The target was small ribosomal subunit protein uS8, from bacteria.

Target sequence: MAVTDPIADYLTRIRNAQIAGHRVVIIPASKTKKRMTEILYDQGYILKYKFDDEAGKGKQGEISIALKYEKDSKRPVIRKLIRVSKPGLRQYVGADALPRVINGLGIAIVSTSHGLMTDKQARKDNVGGEVLCYVY

Starting minibinder sequence: GEEEERRREQIRASLKQLAAMLSDAERDGDEAAARRLRAAIRYLRRHPTRRAIEEIDELIEREVDRYFEQ

All structures and binding effects described here were predicted by computation, and none was measured in an experiment.

The first round tried D57N, which ranked worse than the starting design. D57, on the binder's third helix, formed a salt bridge with target K74, whereas asparagine made only a hydrogen bond to it. The two side chains are nearly the same size, so the lost charge was the likely cost. The starting design remained the parent.

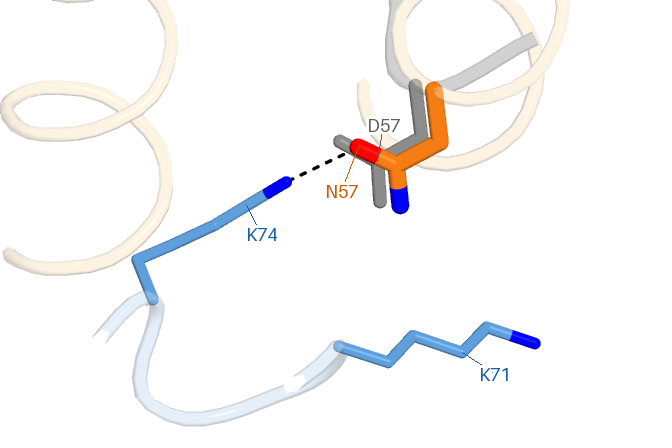
D57N is shown with the old side chain in gray, the new one in orange, and target K71 and K74 in blue. Only one of the repeated predictions is pictured each time, with dashes for its possible hydrogen bonds; the text goes by what most predictions agree on, which may be fewer bonds.

A20Q, on the binder's first helix, ranked far lower than the parent. The alanine had rested against target H22, and with glutamine the binder could not be placed reliably. There may have been too little room for a longer side chain so close to the target's loop.

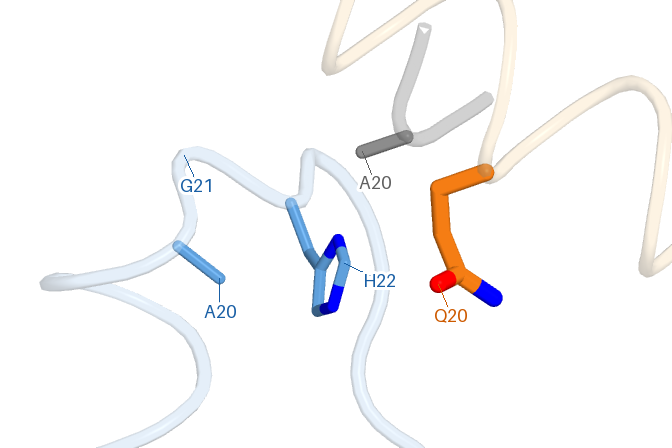
A20Q is shown beside target A20, G21 and H22.

S14N left the ranking essentially unchanged and was not kept. Serine and asparagine at this first-helix position both only grazed target K74, so exchanging one small polar group for another presumably altered little.

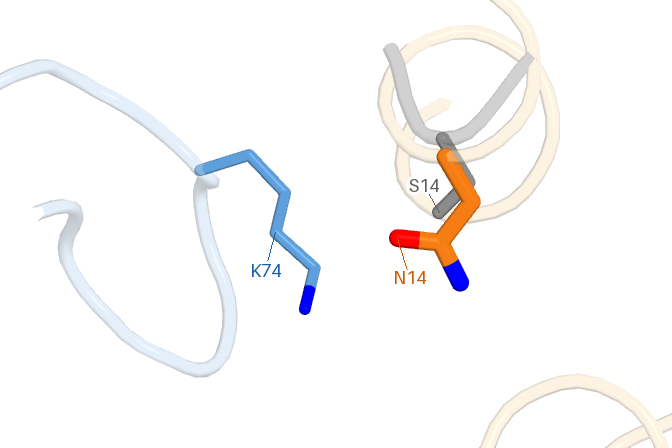
S14N appears with target K74.

The pair S14W+Q17I was predicted to weaken binding greatly. In the parent, S14 brushed target K74 and Q17 lay against target G21, but the mutant had no dependable binding geometry. A bulky indole at the rim or a β-branched residue against the loop could have been responsible, and the round did not separate them.

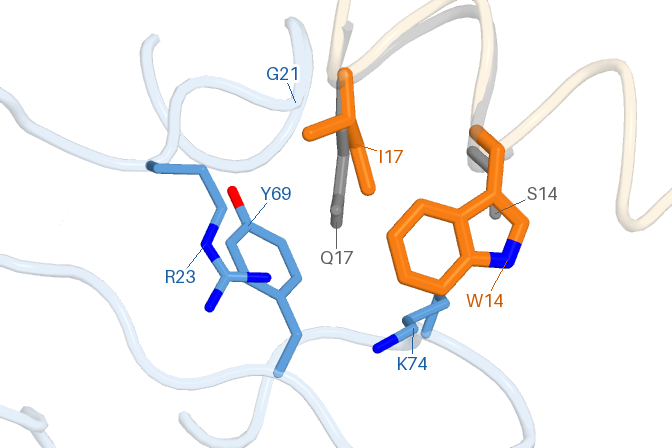
S14W+Q17I is shown with target G21, R23, Y69 and K74.

With E2A, the design ranked about level with the parent, which stayed in place. Near the start of the binder's first helix, neither glutamate nor alanine made lasting contact with the target.

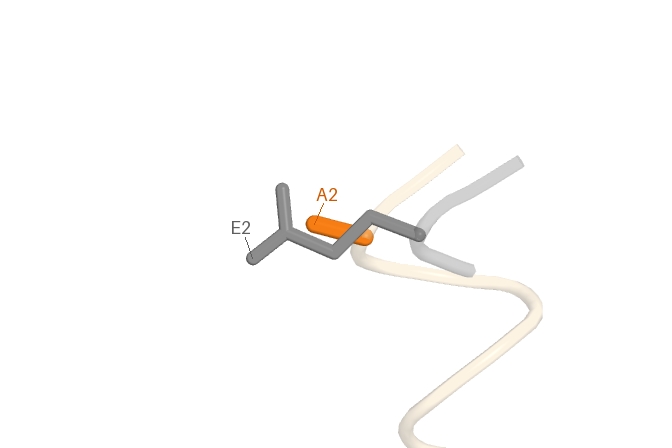
E2A is shown with no target residue near enough to draw.

K16I was expected to hurt binding. From the first helix, the lysine had hydrogen-bonded to the backbone of target I19 and leaned on target A20. Isoleucine, whose side chain cannot donate a hydrogen bond, only skimmed that alanine, and binder Q17 also lost its contact with target G21. These losses together may explain the drop in this parent.

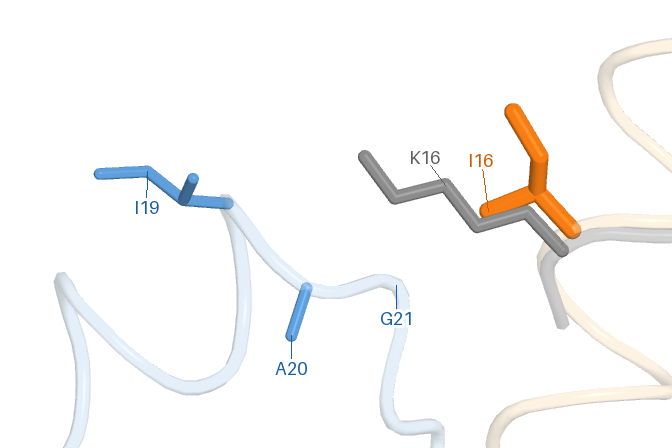
K16I appears alongside target I19, A20 and G21.

V64Y, on the third helix, ranked far worse. The valine had packed against target R23, and the tyrosine variant gave no trustworthy model of the complex. A plausible reading was that a large phenol ring could not fit where a compact hydrophobic group had sat.

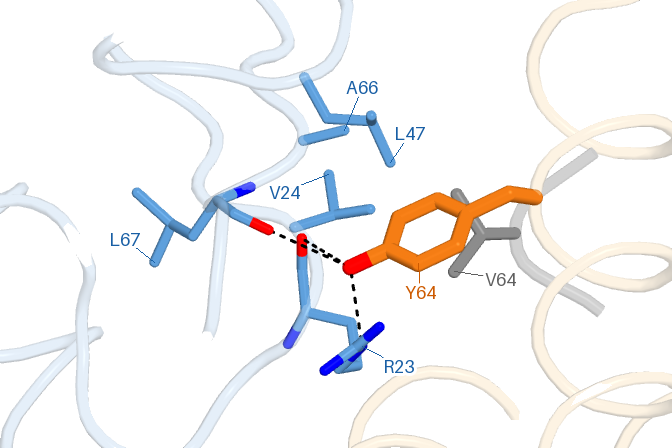
V64Y is shown among target R23, V24, L47, A66 and L67.

Q17F was predicted to strengthen binding greatly, and it became the new parent. Where glutamine had packed only against target G21, phenylalanine reached target R23, Y69 and K74 as well. Arginine and lysine have long aliphatic stems beneath their charged tips, and together with a tyrosine these can make a good seat for an aromatic ring. The gain probably came from filling that seat, which spanned two target loops.

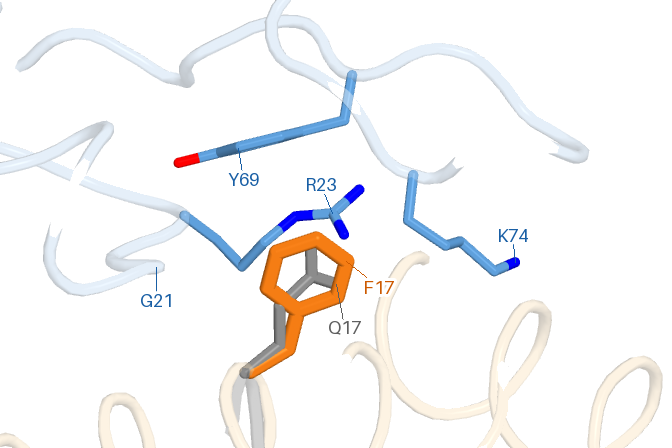
Q17F is shown with target G21, R23, Y69 and K74.

Q10R ranked far lower than this new parent. Like the glutamine, the arginine on the first helix lay against target D72 and hydrogen-bonded to its backbone. However, it also brought a positive charge close to target K74, so repulsion may have contributed to the penalty.

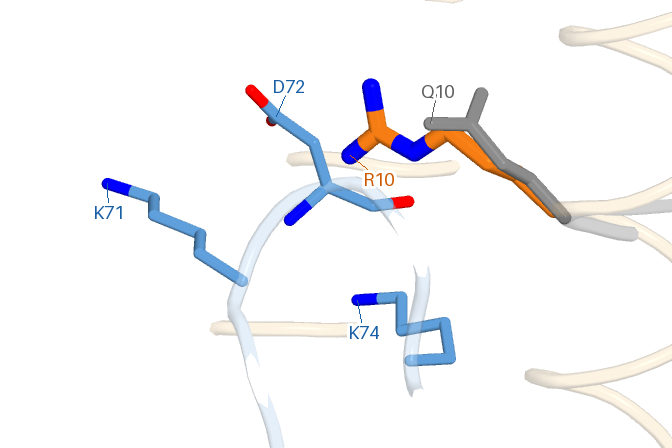
Q10R appears near target K71, D72 and K74.

D28A+R50M made no appreciable difference to the ranking and was not carried forward. These positions, on the binder's first and third helices, had no persistent target contact before or after mutation, which probably explains why their charges were dispensable.

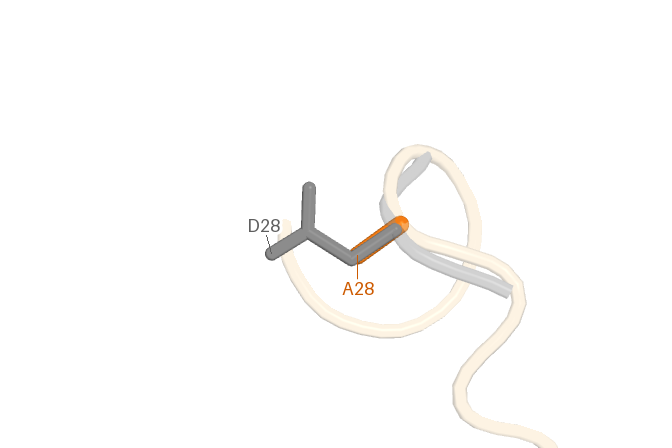
D28A is shown with no target residue within drawing range.

M21S+I60L was predicted to boost binding substantially, and both mutations joined Q17F in the parent. M21 on the first helix and I60 on the third had both pressed against target R23. Afterwards the serine scarcely reached that arginine, the leucine maintained the packing, and binder V64 gained a contact with target V24. Less crowding around the arginine may have let the third helix settle more snugly, but neither mutation was tested alone, so the credit belonged to the pair.

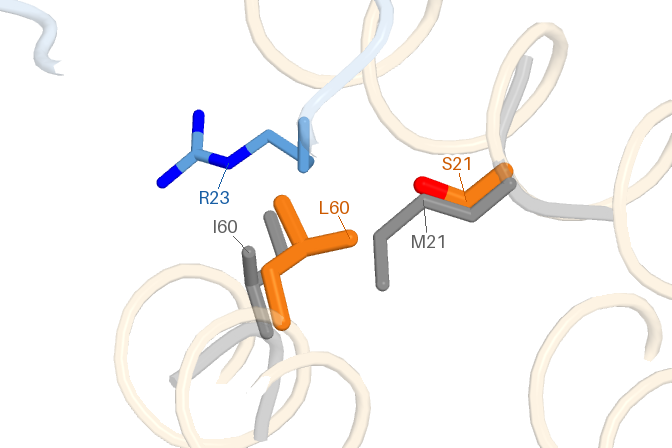
M21S+I60L is shown around target R23.

E3A+H47N ranked much the same as the updated parent and was set aside. Binder position 3 lay early in the first helix and position 47 in a loop, and neither the old nor the new residues engaged the target consistently.

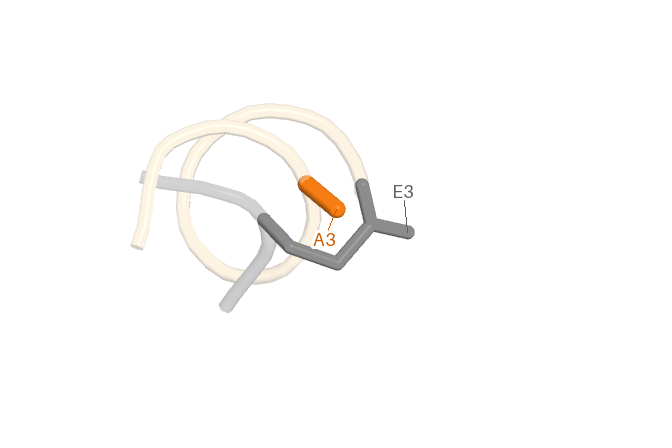
E3A is shown without target residues, none being close enough.

K16V also came from that parent and ranked about level with it, so the lysine stayed. Valine gave up the hydrogen bond to the backbone of target I19 and only brushed target A20 and G21, while binder Q10 gained packing against target D72. That gain may have offset the loss, or the remodelled interface may have depended less on the lysine than when K16I was tried. Either way, the hydrogen bond did not appear essential here.

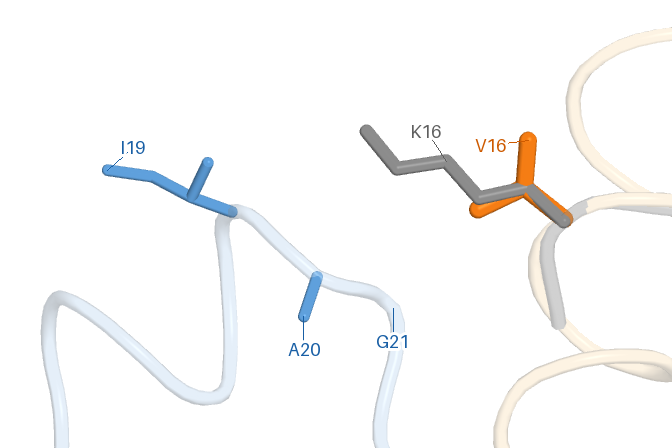
K16V appears beside target I19, A20 and G21.

E4D+F17R was predicted to diminish binding sharply. Binder E4 had no stable partner on the target, whereas F17 had nestled among target G21, R23, Y69 and K74, and the double mutant could not be positioned with any certainty. Putting an arginine next to two positive target side chains was the likelier cause, although its effect was not isolated from that of E4D.

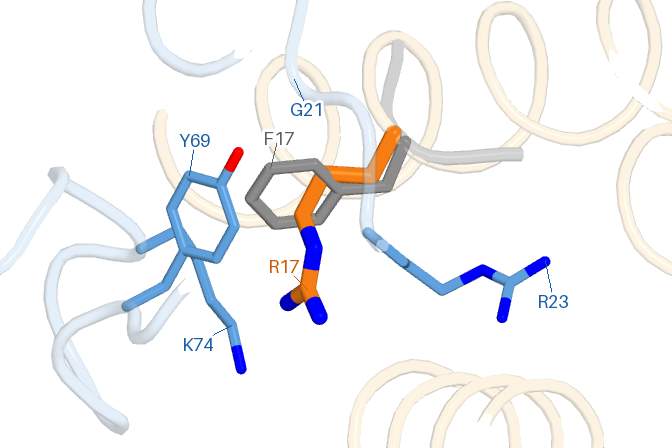
F17R is shown with target G21, R23, Y69 and K74.

Q10R+A20R ranked far worse than the parent. Binder R10 traded a hydrogen bond to the backbone of target D72 for a salt bridge with that residue, and R20 lay against target G21 and H22 as the alanine had. Elsewhere, binder K16 lost its packing against target A20, and binder V64 and F68 both lost theirs against target V24. This suggested a shift of the binder that the new salt bridge could not repay. Either arginine might have been to blame.

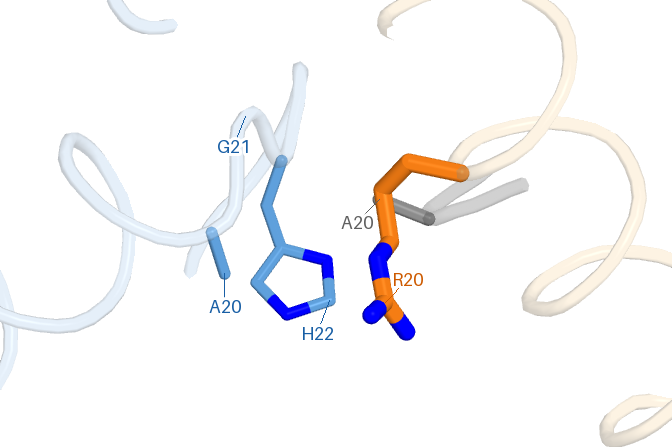
A20R appears next to target A20, G21 and H22.

A20Q, tried now on the current parent, was again expected to hurt binding badly. This time the complex could be modelled, and glutamine touched target G21 and H22 just as alanine did, so the contacts did not explain the result. Still, every design with a larger residue at binder position 20 had fared poorly, consistent with a tight approach of helix to loop.

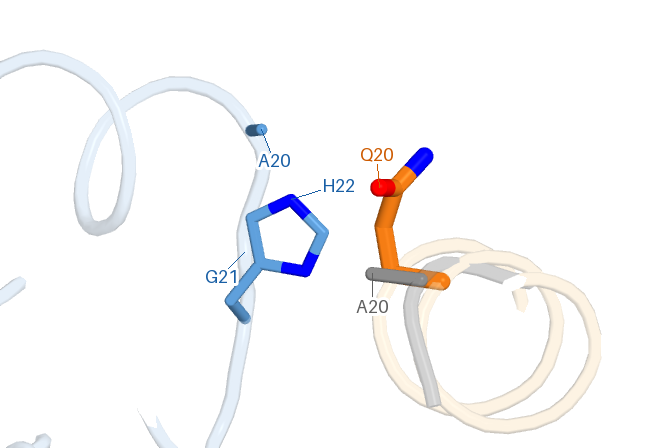
A20Q is shown against target A20, G21 and H22.

The reversion F17Q ranked about the same as the parent, which kept its phenylalanine. Glutamine gave up the ring's broad packing but still lay against target G21 and now hydrogen-bonded to target R23, while binder D57 gained a salt bridge to the same arginine. With M21S+I60L present, target R23 may have been free to join a polar network that stood in for the ring. The large advantage of phenylalanine therefore seemed to depend on its neighbours.

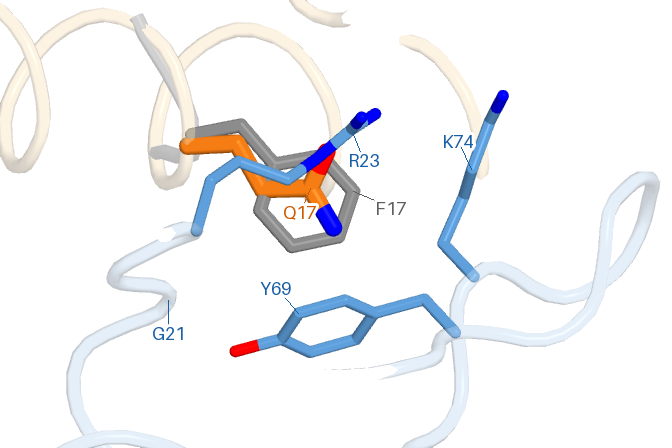
F17Q appears with target G21, R23, Y69 and K74.

The best design overall was Q17F+M21S+I60L, which ranked far higher than the start and had a confidently predicted interface.

Final sequence: GEEEERRREQIRASLKFLAASLSDAERDGDEAAARRLRAAIRYLRRHPTRRAIEEIDELLEREVDRYFEQ

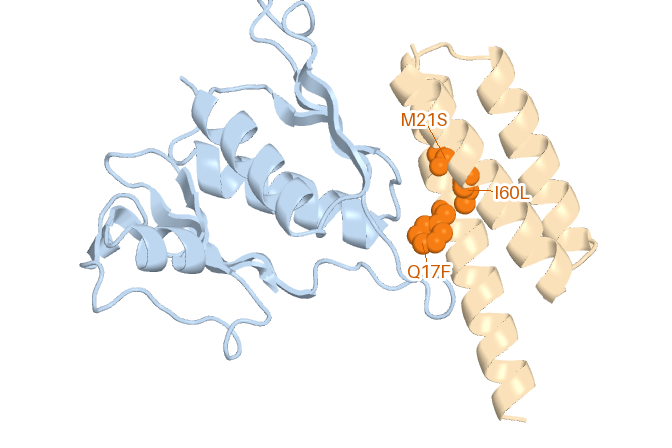
The whole final complex is shown with the target in pale blue, the binder in pale orange, and the side chains changed by Q17F+M21S+I60L as orange spheres.

Taken together, the predictions favored a binder with two helices fitted closely around target R23. On the first helix, they favored phenylalanine at position 17, spanning target G21, R23, Y69 and K74, although glutamine did about as well once a small serine at 21 was paired with leucine at 60. They preferred alanine at binder position 20 against target G21 and H22, and glutamine over arginine at 10 beside target D72. Lysine at 16 offered a hydrogen bond to the target backbone, but valine was tolerated in the later parent. On the third helix, they favored compact valine at 64 and a negative charge at 57 facing target K74.

Other binder residues carried contacts in both the starting and final models but were never varied, so their preferences could only be inferred. A13 lay against target K74, D24 hydrogen-bonded to target H22, and D65 formed a salt bridge with target K48. The binder's aromatic Y67 and F68 covered the target's strands around V24, K48 to K50 and S64 to A66, with Y67 adding hydrogen bonds.

The predictions argued against the larger side chains tried at binder positions 20 and 64, against neutralizing D57, and against adding arginine near the target's R23 and K74. Mutations away from the interface, at binder positions 2, 3, 28, 47 and 50, offered no predicted gain.